The binder covered a surface of a bacterial JAB domain-containing protein formed by a helix, the strands beside it and a neighbouring loop, where hydrophobic side chains lay among polar and charged ones. It was an 88-residue helical minibinder, and it met the target through its second and third helices and the loop between them.

Target sequence: MTSPMFPAIDTWILPQAAVAASLEEMAIDGRAGNEGIVLWLGRREGRVAEVTHVVRLRGPLVAKAPDLLTVDSVLFADVADLAFELGVRLVGQVHSHGPFAGVRFSRTDHTYGLRVPSYLSAVAPDYALNPDTQAIDFGFHVFEPSTDAAGCYRLLNTDEVRTRILTPADRVVQVLSVGEDPCEP

Starting binder sequence: MKKKILEKLYKKLKKKFPENEEVLKKAEEIYKADLKLAERFDFPLKTLLISFYVSLSNNGKDAKKDPEKRKIVEKIIDEFLKEVEKLE

Folding the sequences together gives this model.
Amino acid sequence: MTSPMFPAIDTWILPQAAVAASLEEMAIDGRAGNEGIVLWLGRREGRVAEVTHVVRLRGPLVAKAPDLLTVDSVLFADVADLAFELGVRLVGQVHSHGPFAGVRFSRTDHTYGLRVPSYLSAVAPDYALNPDTQAIDFGFHVFEPSTDAAGCYRLLNTDEVRTRILTPADRVVQVLSVGEDPCEP
Amino acid sequence: MKKKILEKLYKKLKKKFPENEEVLKKAEEIYKADLKLAERFDFPLKTLLISFYVSLSNNGKDAKKDPEKRKIVEKIIDEFLKEVEKLE
């Protein structure tokens, strides 16, 4: 089967501040020996998507394990409410893998990943514990729908990452949290 | 329409199983969340169905301590999967 017929996004603007905030959040889980995850919200204009918000997922509706992450629909719906209030959309996400898993999607990632056209789903290496990690070190996967098949995630090669994932140094992002432990002060 | 399909699936589950407070309550929460995801994020039907299945399956893990509840959760998941197969 050929590549998807209708890619909606050619270029993503993923500010360095968003990468840093994502690594910082996932490193909390990484220090506990678990995978972490953040969601990316922002604006899509034409064939360009810009990440403007990094969403930290907290509380019991996100399950984090050494080799597994699940996000309950209720928590996702709370993120959708927040995005609606802010006038932004879901652009993508990053989750981390442990030191020996690499940055390619696992079978589980492929099976349970969001099947949203042009969804940008990145994998960060080393439980996000290396603070020197750059966006180029992520495995960026893009969901490519197909008229003749169910679609699939495709890993961007290095040249595609360099030209399609722009990481400006001077843009500010907002960091948000969704989900809470009801007992935390 | 995605919303009609989700509504039909939820109503079938509710009708076929006697009310079990914990499992049916969670299924209703998931259904309402999926409606919101369909509306606000325009999630495609397959993503919504996968999300529904995952959330139901996680609720079944909480029922491990009560074998009777576990059997009910497993039957509900089986019925959900049967209805999803009809959509294919």

All structures and outcomes described here were computed from models of the interface, and none was measured. Each round altered the best binder so far, the incumbent, and was judged against it.

## Round 1: K36S

Lys36, on the binder's second helix, lay against the target's Ala77 and formed a salt bridge with its Asp81. With K36S in place, predicted binding was far weaker than for the incumbent. The variant could not be placed reliably on the target. Serine has neither the reach nor the charge of lysine, so the lost pairing with Asp81 was a likely cause.

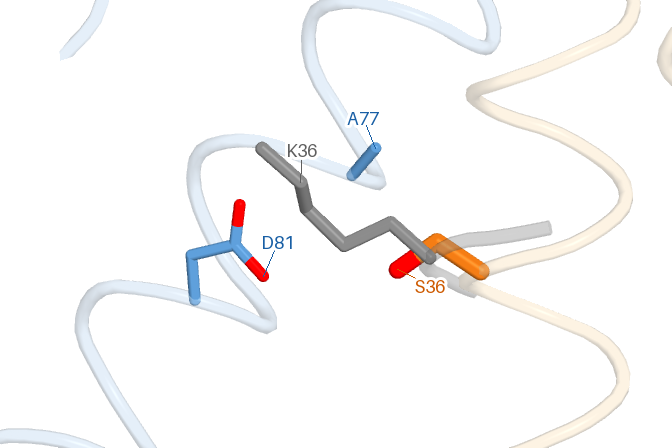
K36S near the target's Ala77 and Asp81, with the old side chain gray, the new one orange and target residues blue. The close-ups each come from a single predicted structure, whose polar contacts are dashed; only those that persist from model to model count as bonds in the text.

## Round 2: F43M

Phe43, in the binder's loop, nestled among the target's Phe76, Leu90, Leu114 and Val116. Taken on its own, F43M appeared to disfavor predicted binding heavily, and no dependable model of the complex emerged. Methionine is also hydrophobic, but its flexible chain probably filled this hollow less well than a flat, rigid ring.

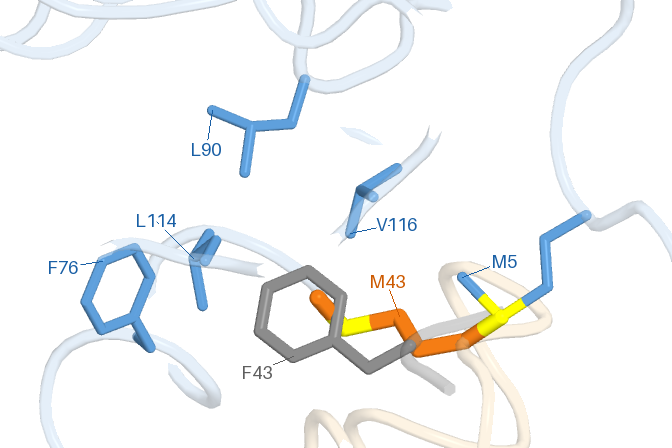
F43M among the target's Phe76, Leu90, Leu114 and Val116.

## Round 3: K46E

Lys46, on the binder's third helix, rested against the target's Arg115, bringing like charges together. Edited by K46E, the binder was predicted to bind more strongly. Glu46 kept the contact and formed a salt bridge with Arg115, so the gain plausibly came from turning repulsion into attraction. This variant became the incumbent.

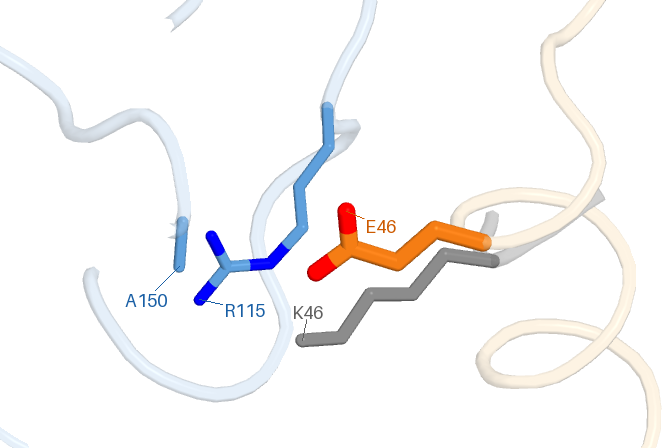
K46E beside the target's Arg115 and Ala150.

## Round 4: F41Y

The binder's Phe41 sat against Val79, Ala80, Ala83 and Leu90 of the target. With F41Y in place, modelled binding was much weaker than for the incumbent, and the binder's position became uncertain. Tyrosine adds only a hydroxyl, but these nonpolar neighbours may have offered it neither room nor a hydrogen-bonding partner.

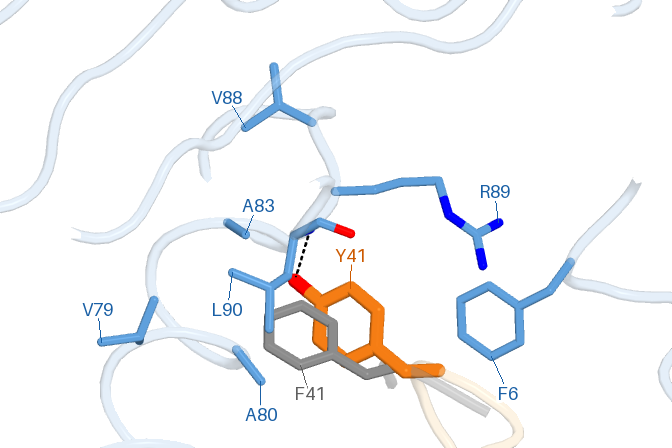
F41Y with the target's Val79, Ala80, Ala83 and Leu90.

## Round 5: T47I

The binder's Thr47 touched the target's Leu114 and hydrogen-bonded to the backbone of its Arg115. By itself, T47I appeared highly unfavorable to computed binding and yielded no trustworthy arrangement of the two chains. Isoleucine keeps threonine's branched shape but is larger and lacks the hydroxyl, so it may have crowded the target's loop while leaving a backbone group unpaired.

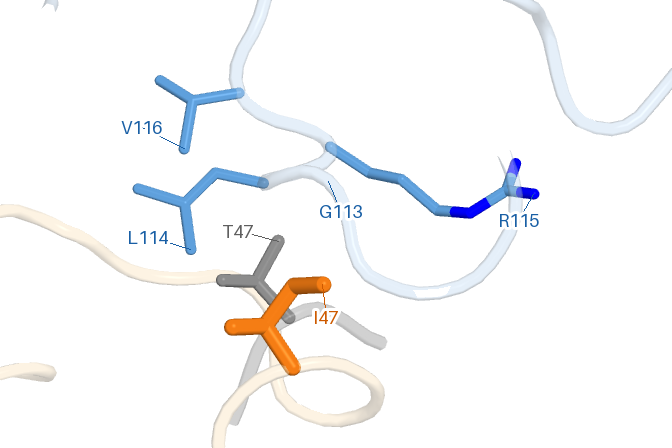
T47I beside the target's Leu114, Arg115 and Val116.

## Round 6: R40D

The binder's Arg40 stretched over the target's Ala80 and Phe84 and made a salt bridge with its Asp81. Carrying R40D, the binder was expected to bind less strongly. It settled in a different orientation, with Asp40 making no lasting contact. A short, acidic side chain presumably could not cover the same surface and would have been repelled by Asp81.

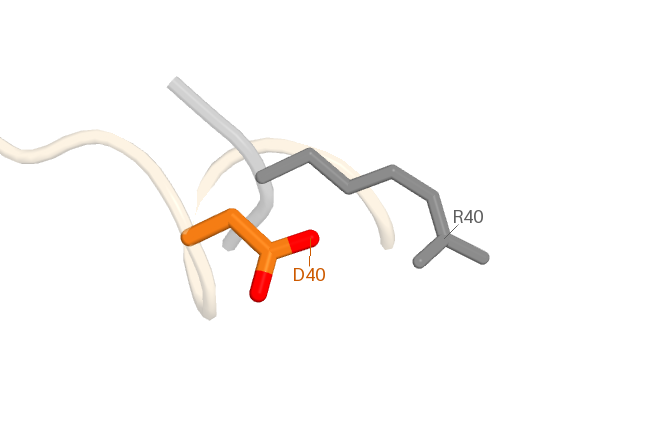
R40D, with the old binder laid onto the new pose and no target residue near enough to draw.

## Round 7: E46Y

The binder's Glu46, introduced in round 3, was salt-bridged to the target's Arg115. With E46Y in place, predicted binding fell below that of the incumbent. Tyr46 lay against Arg115 and also reached the target's Ala150, but the salt bridge was gone, as was the contact between the binder's Ile50 and the target's Tyr112. Of the residues tried here, the one opposite in charge to Arg115 fared best, which suggested that charge mattered more than added surface.

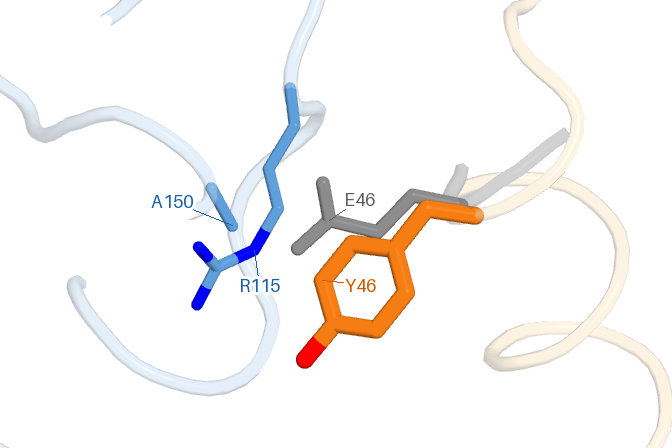
E46Y beside the target's Arg115 and Ala150.

## Round 8: A33L

Ala33, on the binder's second helix, fitted against the target's Ser73 and Val74. Taken alone, A33L appeared to undermine modelled binding severely, leaving no credible placement for the binder. Where a methyl group already met the target, leucine was probably too bulky to let the surfaces close.

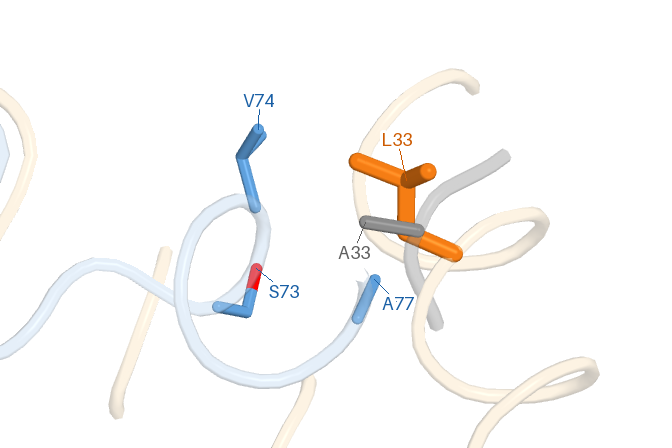
A33L facing the target's Ser73, Val74 and Ala77.

## Round 9: K26R and I30V

The binder's Lys26 formed a salt bridge with the target's Asp72, while its Ile30 only grazed the target's Ser73. Edited by K26R and I30V, the binder was predicted to bind less strongly. Arg26 kept the salt bridge, Val30 still brushed Ser73, and the binder's Ser51 gained a backbone hydrogen bond with that same serine. These contacts did not explain the decline, and neither swap could be blamed individually.

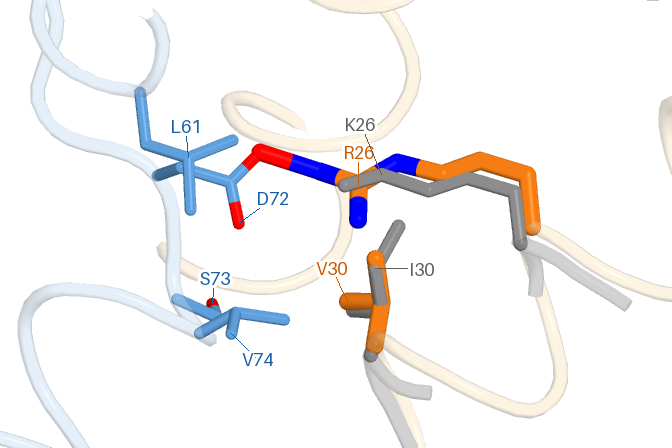
K26R and I30V near the target's Asp72, Ser73 and Val74.

## Round 10: D42M

Asp42, in the binder's loop, had no persistent partner on the target. With D42M in place, computed binding was about the same as for the incumbent, which was retained. Met42 reached the target's Phe6, but this contact at the rim was perhaps too exposed to contribute much.

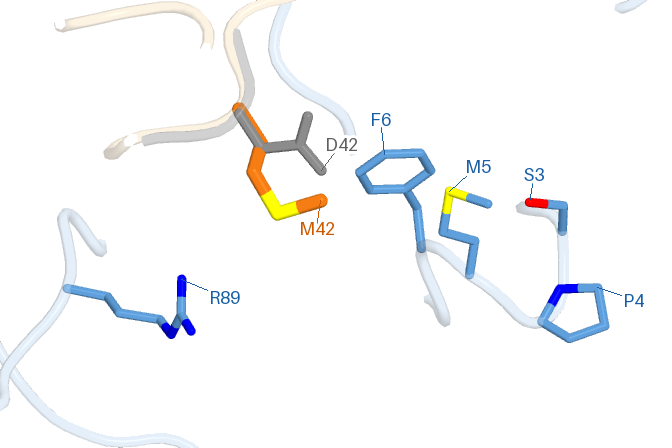
D42M near the target's Met5, Phe6 and Arg89.

## Round 11: D42E

The same unengaged Asp42 was next lengthened to glutamate. On its own, D42E appeared neutral for predicted binding and was not kept. Glu42 formed a salt bridge with the target's Arg89, although an ion pair open to water often gains little. Neither a hydrophobic nor a charged contact had paid off here, suggesting a tolerant, peripheral position.

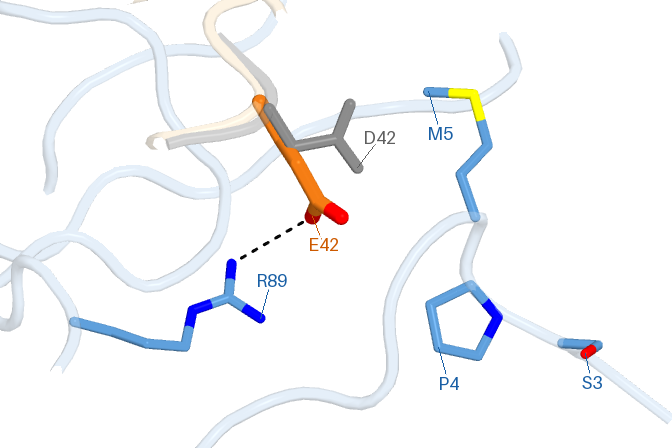
D42E near the target's Met5 and Arg89.

## Round 12: N59F

Asn59, on the binder's third helix, made no sustained contact with the target. Given N59F, the binder was expected to bind more strongly, and this variant took over as incumbent. Phe59 did not engage the target either, so the contacts left the gain unexplained. An indirect effect on the binder's own helices was possible but unproven.

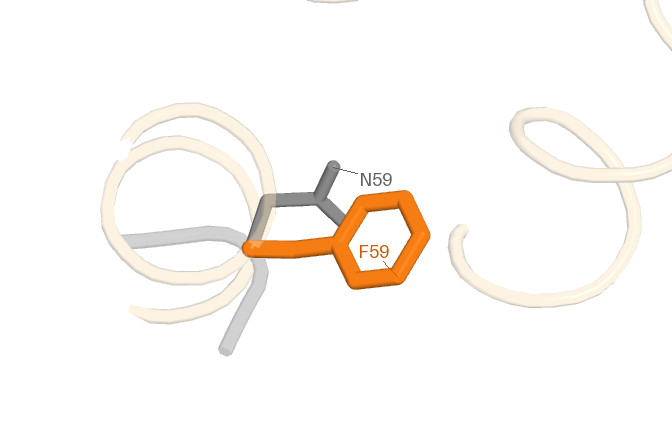
N59F, with no target residue close enough to draw.

## Round 13: L37I and R40A

In the incumbent, the binder's Leu37 lay on the target's Ser73, Phe76 and Ala77, and its Arg40 on Ala80 and Phe84. With L37I and R40A in place, predicted binding was far weaker. Ile37 kept the same neighbours, whereas Ala40 scarcely reached Ala80, and a contact that the incumbent showed between the binder's Asp42 and the target's Phe6 disappeared. Shortening residue 40 was a plausible cause, in line with round 6, but the branched isoleucine could also have fitted poorly.

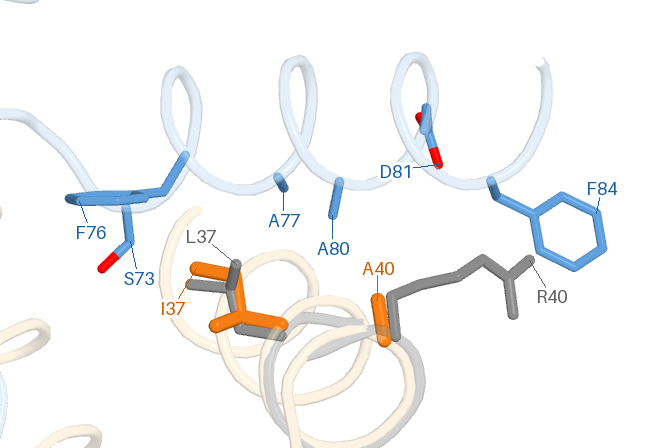
L37I and R40A along the target's Ser73, Phe76, Ala77, Ala80 and Phe84.

## Round 14: A33V

The binder's Ala33, still facing the target's Ser73 and Val74, was replaced with valine. Taken by itself, A33V appeared to disfavor modelled binding sharply, and the complex could not be predicted with any assurance. Valine is smaller than the leucine of round 8, yet it fared badly too, implying little room for anything beyond a methyl group.

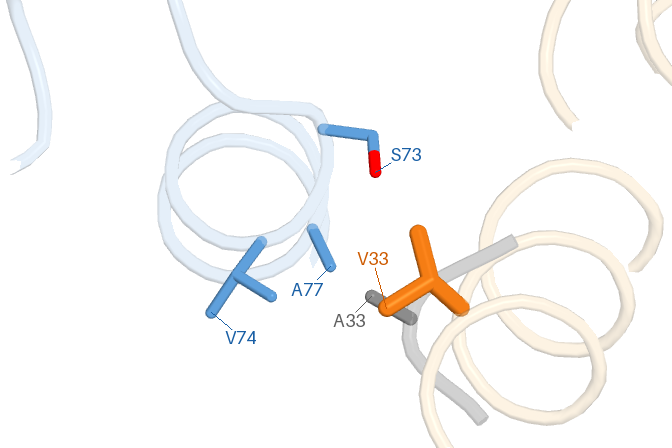
A33V facing the target's Ser73, Val74 and Ala77.

## Round 15: S51L and V54L

On the binder's third helix, Ser51 hydrogen-bonded to the target's Ser73, and Val54 touched its Thr70 and Tyr112. Edited by S51L and V54L, the binder was predicted to bind more strongly, and both swaps were carried forward. Leu51 gave up the hydrogen bond and settled against the target's Phe76 and Leu114, while Leu54 retained only Tyr112. The binder's Phe41 lost contact with the target's Phe76, and its Asp42 with Phe6. Fuller coverage of the hydrophobic patch probably outweighed these losses, though the credit belonged to the pair.

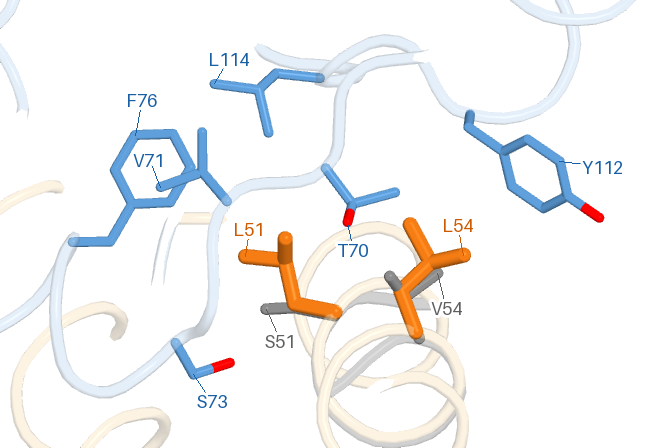
S51L and V54L with the target's Thr70, Ser73, Phe76, Tyr112 and Leu114.

## Round 16: D34N and K82E

The binder's Asp34 hydrogen-bonded to the target's Ser73, whereas Lys82, on its fourth helix, stood apart from the interface. With D34N and K82E in place, computed binding roughly matched the incumbent's, and neither swap was adopted. Asn34 preserved the hydrogen bond and Glu82 remained uninvolved, suggesting that this bond did not need a charged partner.

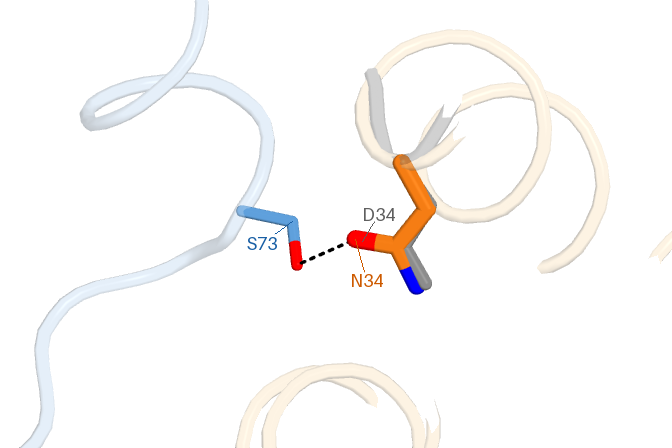
D34N beside the target's Ser73.

## Round 17: R40K and L54V

The binder's Arg40 now lay along the target's Ala80, Asp81 and Phe84, salt-bridged to Asp81, and its Leu54 touched the target's Tyr112. Taken together, R40K and L54V appeared to leave predicted binding about unchanged, so the incumbent stood. Lys40 kept the salt bridge and the contacts with Ala80 and Phe84, as another long, basic residue might. Val54 regained the target's Thr70, while the binder's Leu51 lost Leu114. That the reversion brought no evident cost hinted that Leu51 had mattered more in round 15, although the two swaps here might have offset each other.

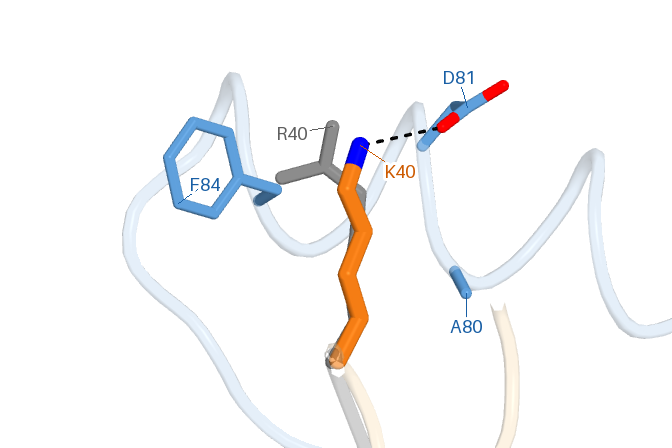
R40K with the target's Ala80, Asp81 and Phe84.

## Round 18: V23I

Val23, on the binder's second helix, had no regular contact with the target. Altered by V23I, the binder was expected to bind about as strongly, and the swap was set aside. Ile23 also stayed clear of the target. The salt bridge between the binder's Glu46 and the target's Arg115 was absent from this model, so removing the repulsion may have counted for more in round 3 than the bridge itself.

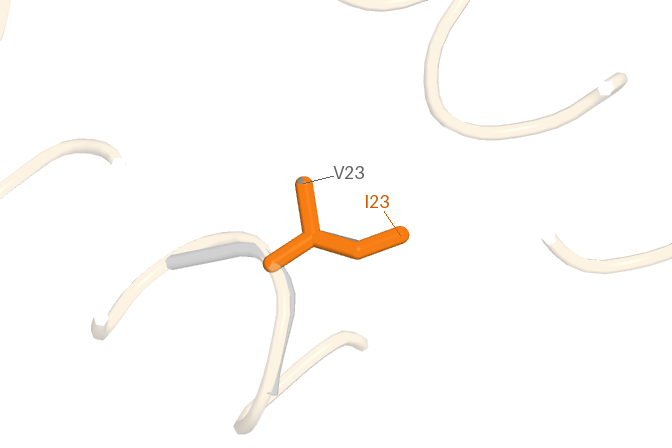
V23I, with no target residue within drawing distance.

## What the target wanted from a binder

The best design carried K46E, S51L, V54L and N59F. Its interface was modelled with confidence, and its predicted binding was far stronger than that of the starting binder.

Final binder sequence: MKKKILEKLYKKLKKKFPENEEVLKKAEEIYKADLKLAERFDFPLETLLILFYLSLSNFGKDAKKDPEKRKIVEKIIDEFLKEVEKLE

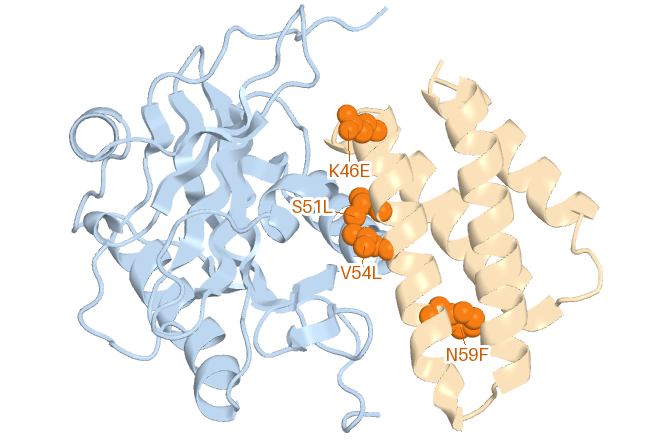
The whole final complex, with the target pale blue, the binder pale orange and the side chains that differ from the start as orange spheres.

The predictions favored a closely fitted hydrophobic centre. The binder's Phe41 and Phe43, with Leu37 and Leu51, covered the patch around the target's Phe76, Ala80, Leu90 and Leu114, while leucine or valine at binder position 54 met the target's Tyr112. Around this centre they favored complementary charge: Lys36 and a long, basic residue at 40 facing the target's Asp81, and glutamate at 46 facing its Arg115. They also favored alanine at binder position 33 and threonine at 47, whose hydroxyl could pair with the target's backbone. Binder position 34 accepted aspartate or asparagine opposite the target's Ser73, and phenylalanine at 59 helped for reasons the contacts did not reveal.

The changes to avoid in the binder, according to the predictions, were added bulk at 33, tyrosine at 41, methionine at 43, isoleucine at 47, short side chains at 36 or 40, and positive charge at 46. New contacts at the rim, as at position 42, brought no clear predicted benefit.